# Designing a minibinder against bacteriohemerythrin

The site on bacteriohemerythrin poses a problem of mixed chemistry. Its helices expose methionine, leucine and tryptophan close to arginine, glutamate and histidine, so a binder has to cover nonpolar surface without stranding the polar groups beside it.

Target sequence: MSDEDAARAGRYWSPQLSVGVDAVDACHRELLSELAALEDEQDAQFADRYTGFVARVERDFREEEALMERTAFSGLHGHREQHARMLGGLHHVARQVMAGDLAAGRDLVAMLPGWFMLHIATMDGALAAGVSTPARETPA

The binder has 64 residues and meets the site with three helices and a long loop.

Starting sequence: MSFLDQLLEYAEEIENNQDYFFKYFAYNYDGSEPDDESYEKFKKKFKKEIKIFRKRLEELKKKQ

Backbone model:
Amino acid sequence: MSDEDAARAGRYWSPQLSVGVDAVDACHRELLSELAALEDEQDAQFADRYTGFVARVERDFREEEALMERTAFSGLHGHREQHARMLGGLHHVARQVMAGDLAAGRDLVAMLPGWFMLHIATMDGALAAGVSTPARETPA
Amino acid sequence: MSFLDQLLEYAEEIENNQDYFFKYFAYNYDGSEPDDESYEKFKKKFKKEIKIFRKRLEELKKKQ
């Protein structure tokens, strides 16, 4: 593993971001790693990587919300609302990136690490309390 | 600097630069522009949420 790969993998993730559910933690860690990779991406490849990142965020948020529904997580409504706002921005800027305005894309991407980490950290206690068997081998 | 200190810095930066943040995160789910009423509701809710985030992080920091 190169020093760049190791640095990117750990750029934003900390064990203190754990919500106590291994599957969710793995998803968050991978999402933050992909965000770091997008930040580092060259202009020639940025639009394609941005589009793939948006699709990944949409899938990951949908799966996270499904988990919250299965566990009757009381914070689901507020969580969905934050997810929708992130995706709204990502979808809006996607149009600009596809039209060649990479600066708009890079500007939004620069704001995401802080917002993602705040979103994750402030959900930790409530989500963990709502999930009875975090990251066990027998999913529901 | 501790991890929680870093998160508090992010929260303070967002709170101190809210108009910049709204520039990118006030859109409807599909990326379309909100109407004026929806935009004002979003701004009010976001201001409350960031204060709650900061307060929560300060509580967590005290437990360390």
């Amino acid at each position: 593993m190169s020093d760049e790969d190791a640095a990117r993998a750990g750029r934003y993730w900390s064990p203190q971001l754990s919500v106590g559910v291994d599957a969710v933690d793995a998803c968050h860690r991978e999402l933050l790693s992909e965000l770091a990779a997008l930040e580092d991406e060259q202009d020639a490849q940025f639009a394609d990587r941005y589009t793939g990142f948006v699709a990944r965020v949409e899938r990951d948020f949908r799966e996270e919300e499904a988990l919250m529904e299965r566990t009757a997580f009381s914070g689901l409504h507020g969580h969905r609302e934050q997810h929708a706002r992130m995706l709204g921005g990502l979808h809006h800027v996607a149009r600009q990136v596809m039209a060649g305005d990479l600066a708009a894309g890079r500007d939004l991407v620069a704001m995401l690490p802080g917002w993602f980490m705040l979103h994750i950290a402030t959900m930790d206690g409530a989500l963990a309390a709502g999930v009875s068997t975090p990251a066990r081998e027998t999913p529901a | 600097m501790s991890f929680l200190d870093q998160l508090l810095e992010y929260a303070e930066e967002i709170e101190n630069n809210q108009d910049y943040f709204f520039k990118y995160f006030a859109y409807n789910y599909d990326g379309s522009e909100p109407d004026d009423e929806s935009y004002e509701k979003f701004k009010k809710k976001f201001k409350k949420e960031i204060k709650i985030f900061r307060k929560r992080l300060e509580e967590l920091k005290k437990k360390q």

All structures and mutation effects here are computed predictions, not measurements.

## Helix 2 and the loop

The first design carries Y20I/G31Y, and its predicted binding is much worse. At the start, binder Y20 hydrogen-bonds to target D107 and rests against target M111, while binder G31 makes a backbone hydrogen bond with target H92. The mutant cannot be placed reliably on the target. A large ring may crowd the loop, but either mutation could be responsible.

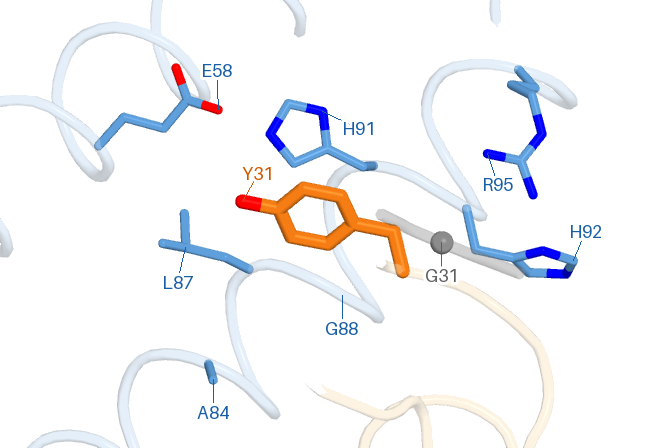
G31Y is shown near target H91, H92 and R95, with the old side chain gray, the new one orange and target residues blue. Throughout, dashed lines are the polar contacts of just the one model drawn; the discussion ignores those that don't recur across predictions.

Y27N is a predicted step back from the starting design. The tyrosine lies against target G88 and H92 and hydrogen-bonds to the histidine. Asparagine touches both and adds a backbone hydrogen bond with target R85, but loses the bond to H92. A polar ring probably suits this spot better than a short amide.

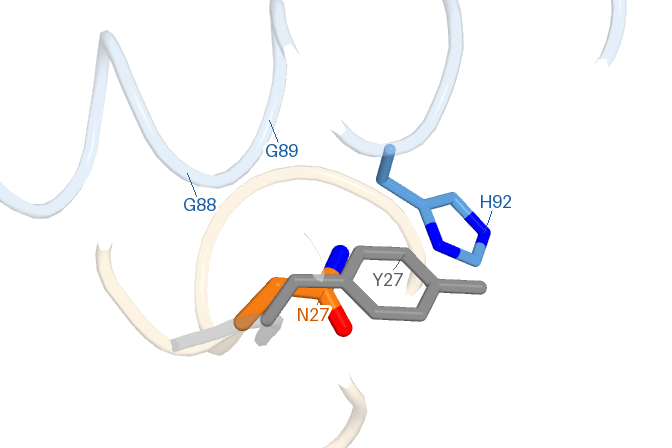
Y27N is shown with target G88, G89 and H92.

## The three binder helices

It would seem that F42I raises predicted affinity. In helix 3, phenylalanine leans on target R85, which isoleucine hardly reaches. Binder F25 now meets that arginine, and binder E49 and F53 meet target Q82, although binder F21 leaves target W115 and F25 leaves target L108. The benefit may come from this rearrangement. F42I is carried forward.

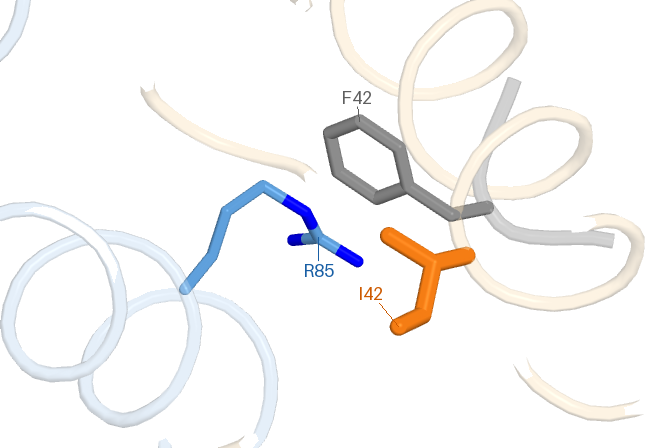
F42I is shown beside target R85.

For L7K/A11G/N28H, the verdict is weaker predicted binding than the best design so far. Lysine retains leucine's contact with target M117, and binder position 28 still only grazes target G88. Glycine, however, loses alanine's contact with target L118. It also tends to destabilize helices, making it a plausible but unproven cause.

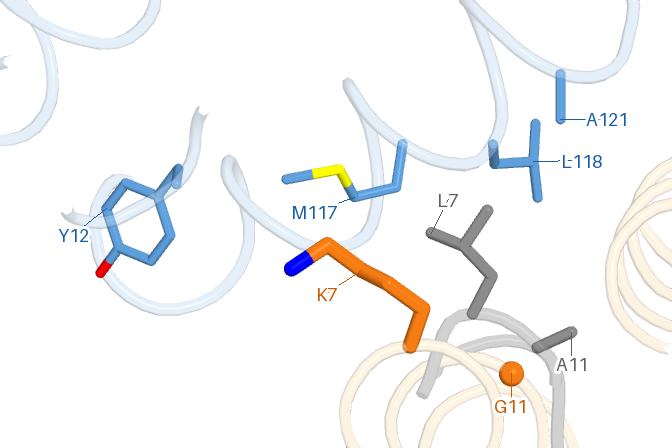
L7K and A11G are shown with target M117, L118 and A121.

Y20K/N28D registers as a predicted regression. In the best design so far, binder Y20 only brushes target D107 and M111. Lysine lies against the methionine without forming a salt bridge to the aspartate, and binder position 28 remains peripheral. These contacts do not explain the decline.

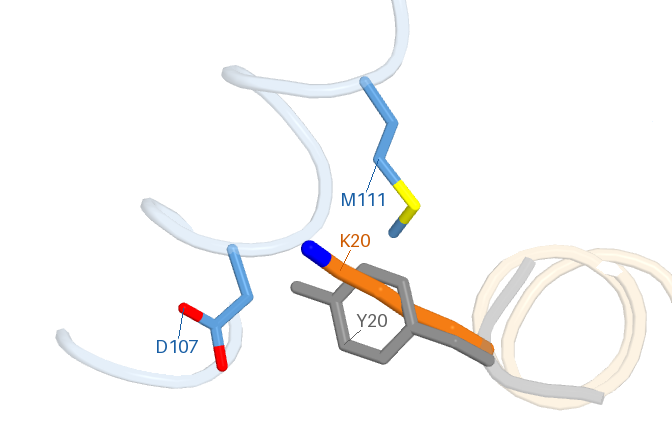
Y20K is shown with target D107 and M111.

Y10F/F21I/E49A appears to lower modelled affinity. Binder Y10 covers target G114, M117 and L118, whereas phenylalanine keeps only M117. Binder I21 still meets target M111. Alanine at binder position 49 gives up a salt bridge with target R85 and most contact with target Q82, though it removes a like charge near target E81. The losses may outweigh that relief and the loop's new hydrogen bonds.

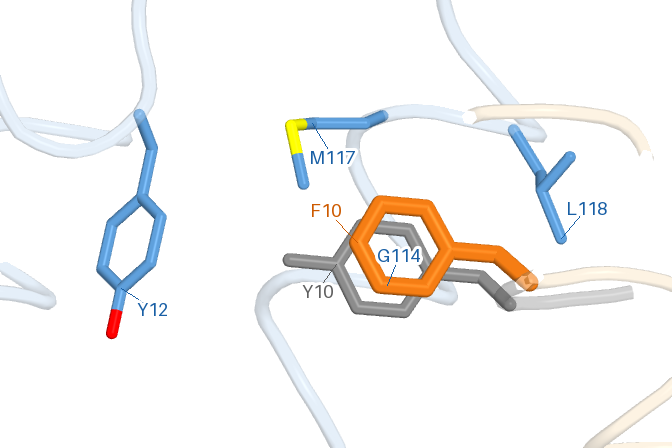
Y10F is shown with target G114, M117 and L118.

With Y24R/N28Q, predicted binding worsens sharply. Binder Y24 sits among target V93, L108 and M111 and hydrogen-bonds to target D107, while binder N28 scarcely touches the target. The mutant has no dependable bound arrangement. Placing a charge in largely nonpolar surroundings is the likelier cause, though the mutations are not separated.

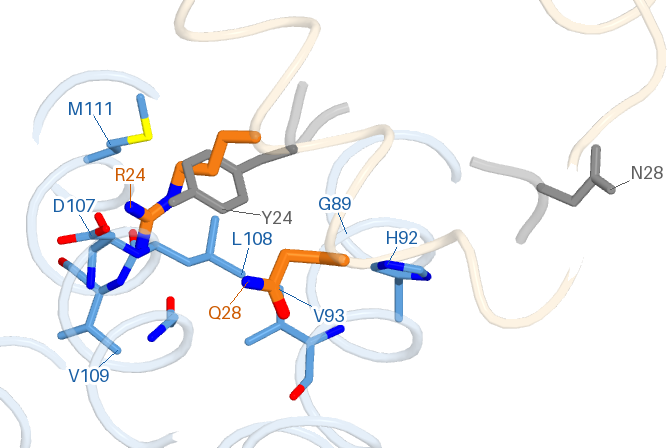
Y24R and N28Q are laid onto the earlier design's pose, near target V93, D107, L108 and M111.

## The loop and its neighbours

Y29K/I42Y is a predicted improvement on the best design so far. Lysine keeps the tyrosine's contacts with target A84 and L87, presumably through its hydrocarbon stem. Contact with target H91 gives way to a hydrogen bond between the lysine's backbone and that of target G88. Binder Y42 restores packing against target R85, while binder Y24 loses target V93 and D107. Neither mutation can take sole credit, and both are kept.

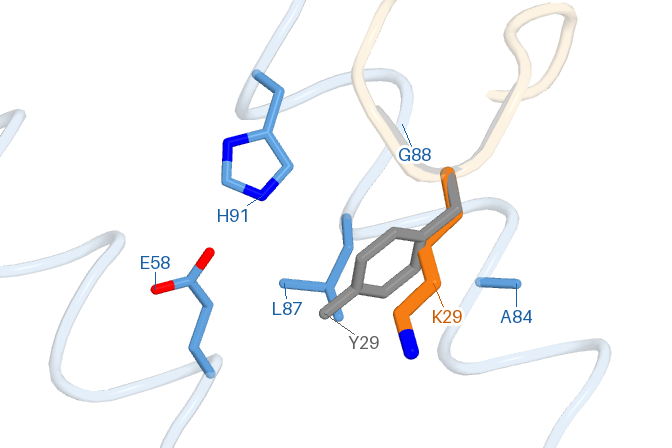
Y29K is shown with target A84, L87, G88 and H91.

Y10F/G31M seems to leave computed affinity far lower. Beforehand, binder Y10 touches target G114 and M117, and binder G31 has its backbone hydrogen bond with target H92. Afterwards, no trustworthy complex emerges. Y10F appeared earlier in a design that still docked, so suspicion falls more on replacing the glycine.

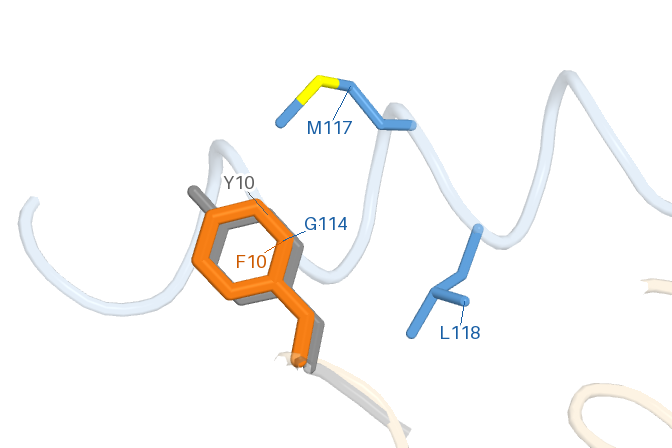
Y10F is shown beside target G114, M117 and L118.

The verdict on G31T/Y42E is much weaker predicted binding. Binder G31 had bonded to target H92 and binder Y42 had rested on target R85, but the mutant's placement is uncertain, even though glutamate could in principle pair with arginine. Three different replacements of the glycine now accompany large losses. The loop may need its small size or backbone freedom, although each replacement came with another mutation.

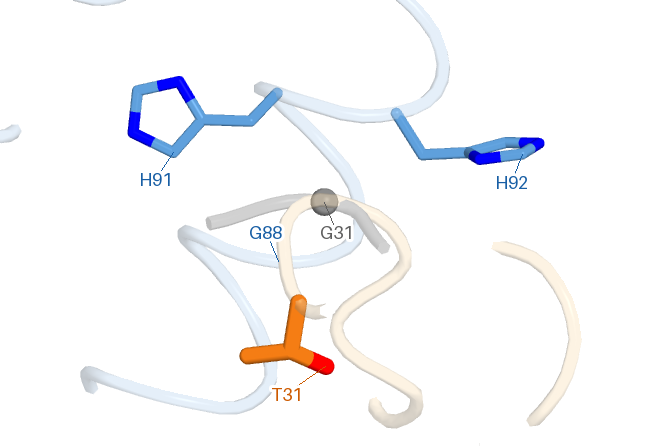
G31T is laid onto the earlier design's pose, near target G88, H91 and H92.

D30E/E49A brings essentially no predicted change and is not adopted. Binder position 30 goes from skimming target H91 to a backbone hydrogen bond with target R95, while alanine largely withdraws from target Q82. These effects may cancel, or both may be minor.

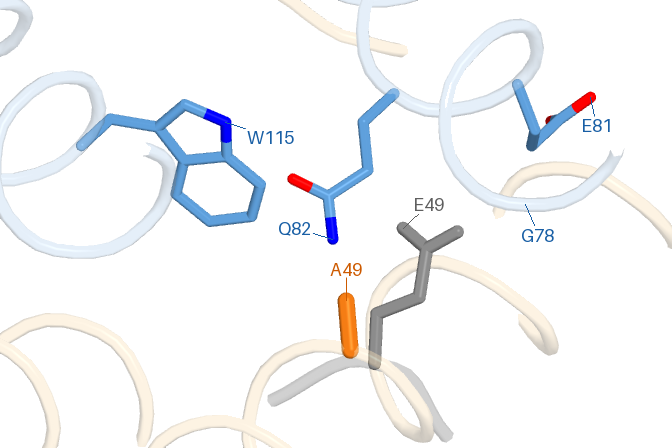
E49A is shown with target E81, Q82 and W115.

N28D alone would seem to leave predicted affinity where it was, and is not kept. Both side chains make only glancing contact with target R85 and G88, so the new charge finds no firm partner. This points toward Y20K in the earlier Y20K/N28D decline, although the surrounding sequence has since changed.

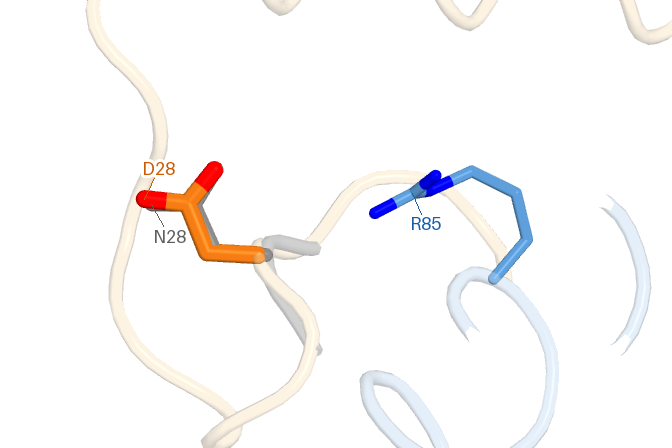
N28D is shown near target R85.

For P34L, predicted binding worsens. Neither residue touches the target consistently, yet binder K29 loses its backbone bond with target G88 and binder K45 leaves target E81, while binder F46 gains target W115. Proline restricts backbone motion and may help shape the loop from outside the interface.

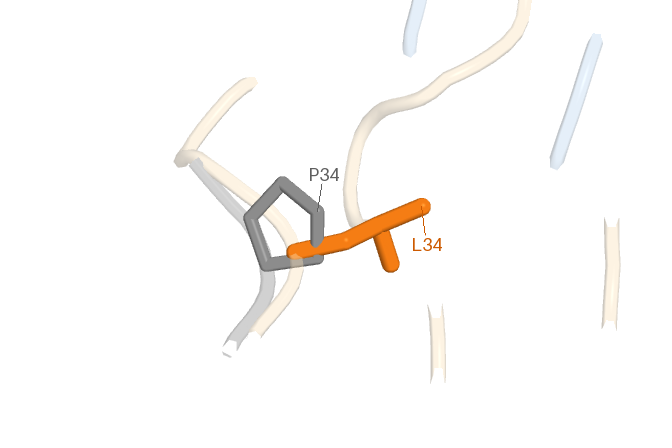
P34L is shown with no target residue close enough to draw.

## The nonpolar patch and its polar rim

I14F/Y20F/E49H marks a predicted advance over the best design so far. Binder I14 hardly reaches target L118, but phenylalanine spans target M111, W115 and L118. Binder position 20 has no lasting contact before or after, and histidine meets target Q82 as glutamate did. Binder D30 and G31 also gain backbone hydrogen bonds with target R95. Fuller coverage of the nonpolar patch is an attractive explanation, though it is not isolated. All three mutations are carried forward.

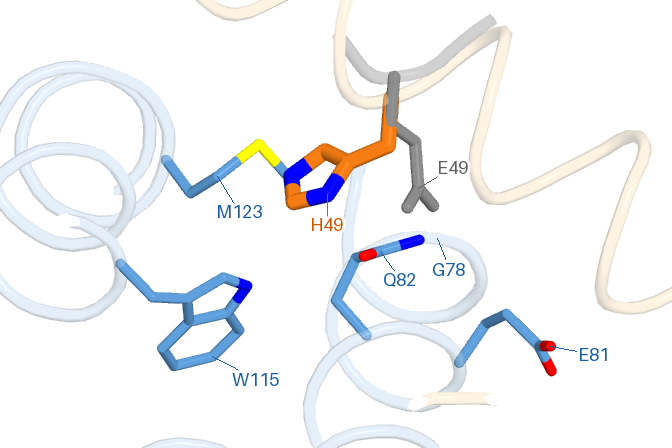
E49H is shown with target E81, Q82 and W115.

Y24I/F25L appears to reduce expected affinity. Both original rings touch target M111, and binder F25 also reaches target W115. The smaller replacements lose these contacts, although isoleucine meets target V93 and L108 and leucine stays on target R85 and M86. The binder shifts, taking its F14 off target M111 and bringing its F20 onto target D107 and L108. Shape and reach seem to matter beyond hydrophobicity alone.

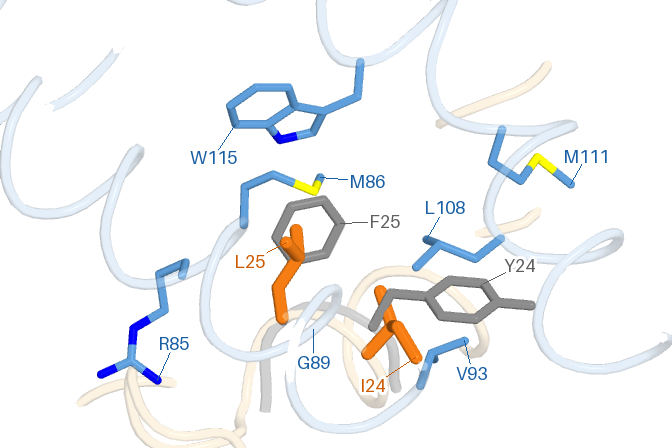
F25L and Y24I are shown with target M86, L108, M111 and W115.

With Y27H/N28D, predicted binding holds steady, and the pair is not adopted. Histidine reproduces the tyrosine's packing on target G88 and H92, its hydrogen bond to H92 and its backbone bond with target R85. Binder position 28 stays marginal. Set beside Y27N, this supports a preference for a ring that can hydrogen-bond.

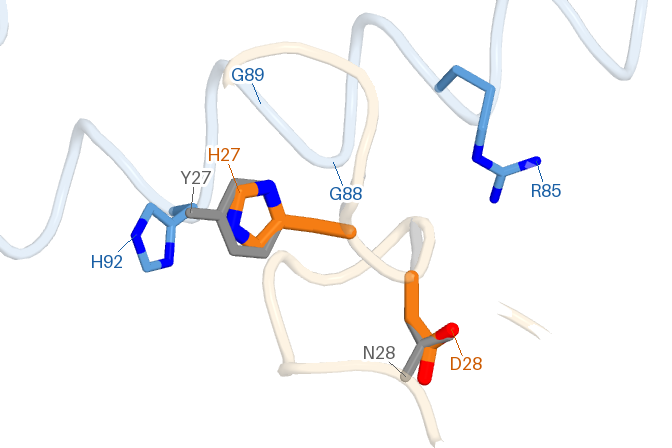
Y27H and N28D are shown with target R85, G88 and H92.

## The whole interface

The best design overall carries I14F/Y20F/Y29K/F42Y/E49H, with position 42 reached by way of isoleucine. It is predicted to bind far better than the start, and its interface is modelled with confidence.

Final sequence: MSFLDQLLEYAEEFENNQDFFFKYFAYNKDGSEPDDESYEKYKKKFKKHIKIFRKRLEELKKKQ

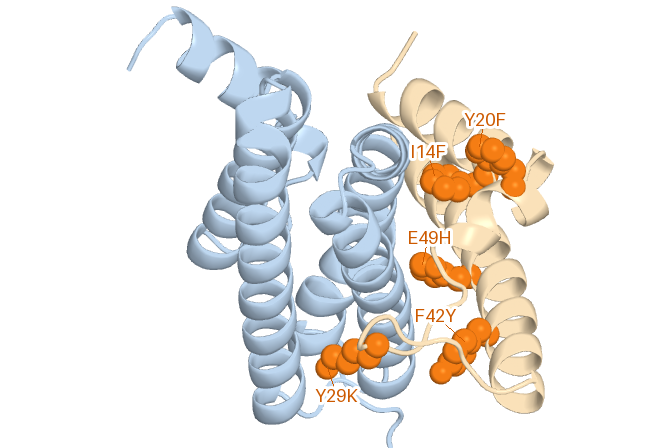
The final complex is shown with the target pale blue, the binder pale orange and side chains that differ from the start as orange spheres.

The predictions favor aromatic coverage of target L108, M111, W115 and L118, supplied by binder Y10, F14, F21, Y24, F25 and F53, with A11 fitting alongside. On the polar side, they favor tyrosine or histidine at binder position 27 against target H92. Binder Y42 on target R85 and binder H49 on target Q82 suit the best design, though neither is tested alone.

In the binder's loop, the favored arrangement has K29, D30 and G31 making backbone hydrogen bonds with target G88, H92 and R95, and retains proline at binder position 34. Binder position 28 accepts aspartate. The changes to avoid, mostly inferred from combined mutations, are adding a side chain at binder G31, putting a charge at Y24, shrinking the Y24 and F25 pair, and introducing glycine at A11.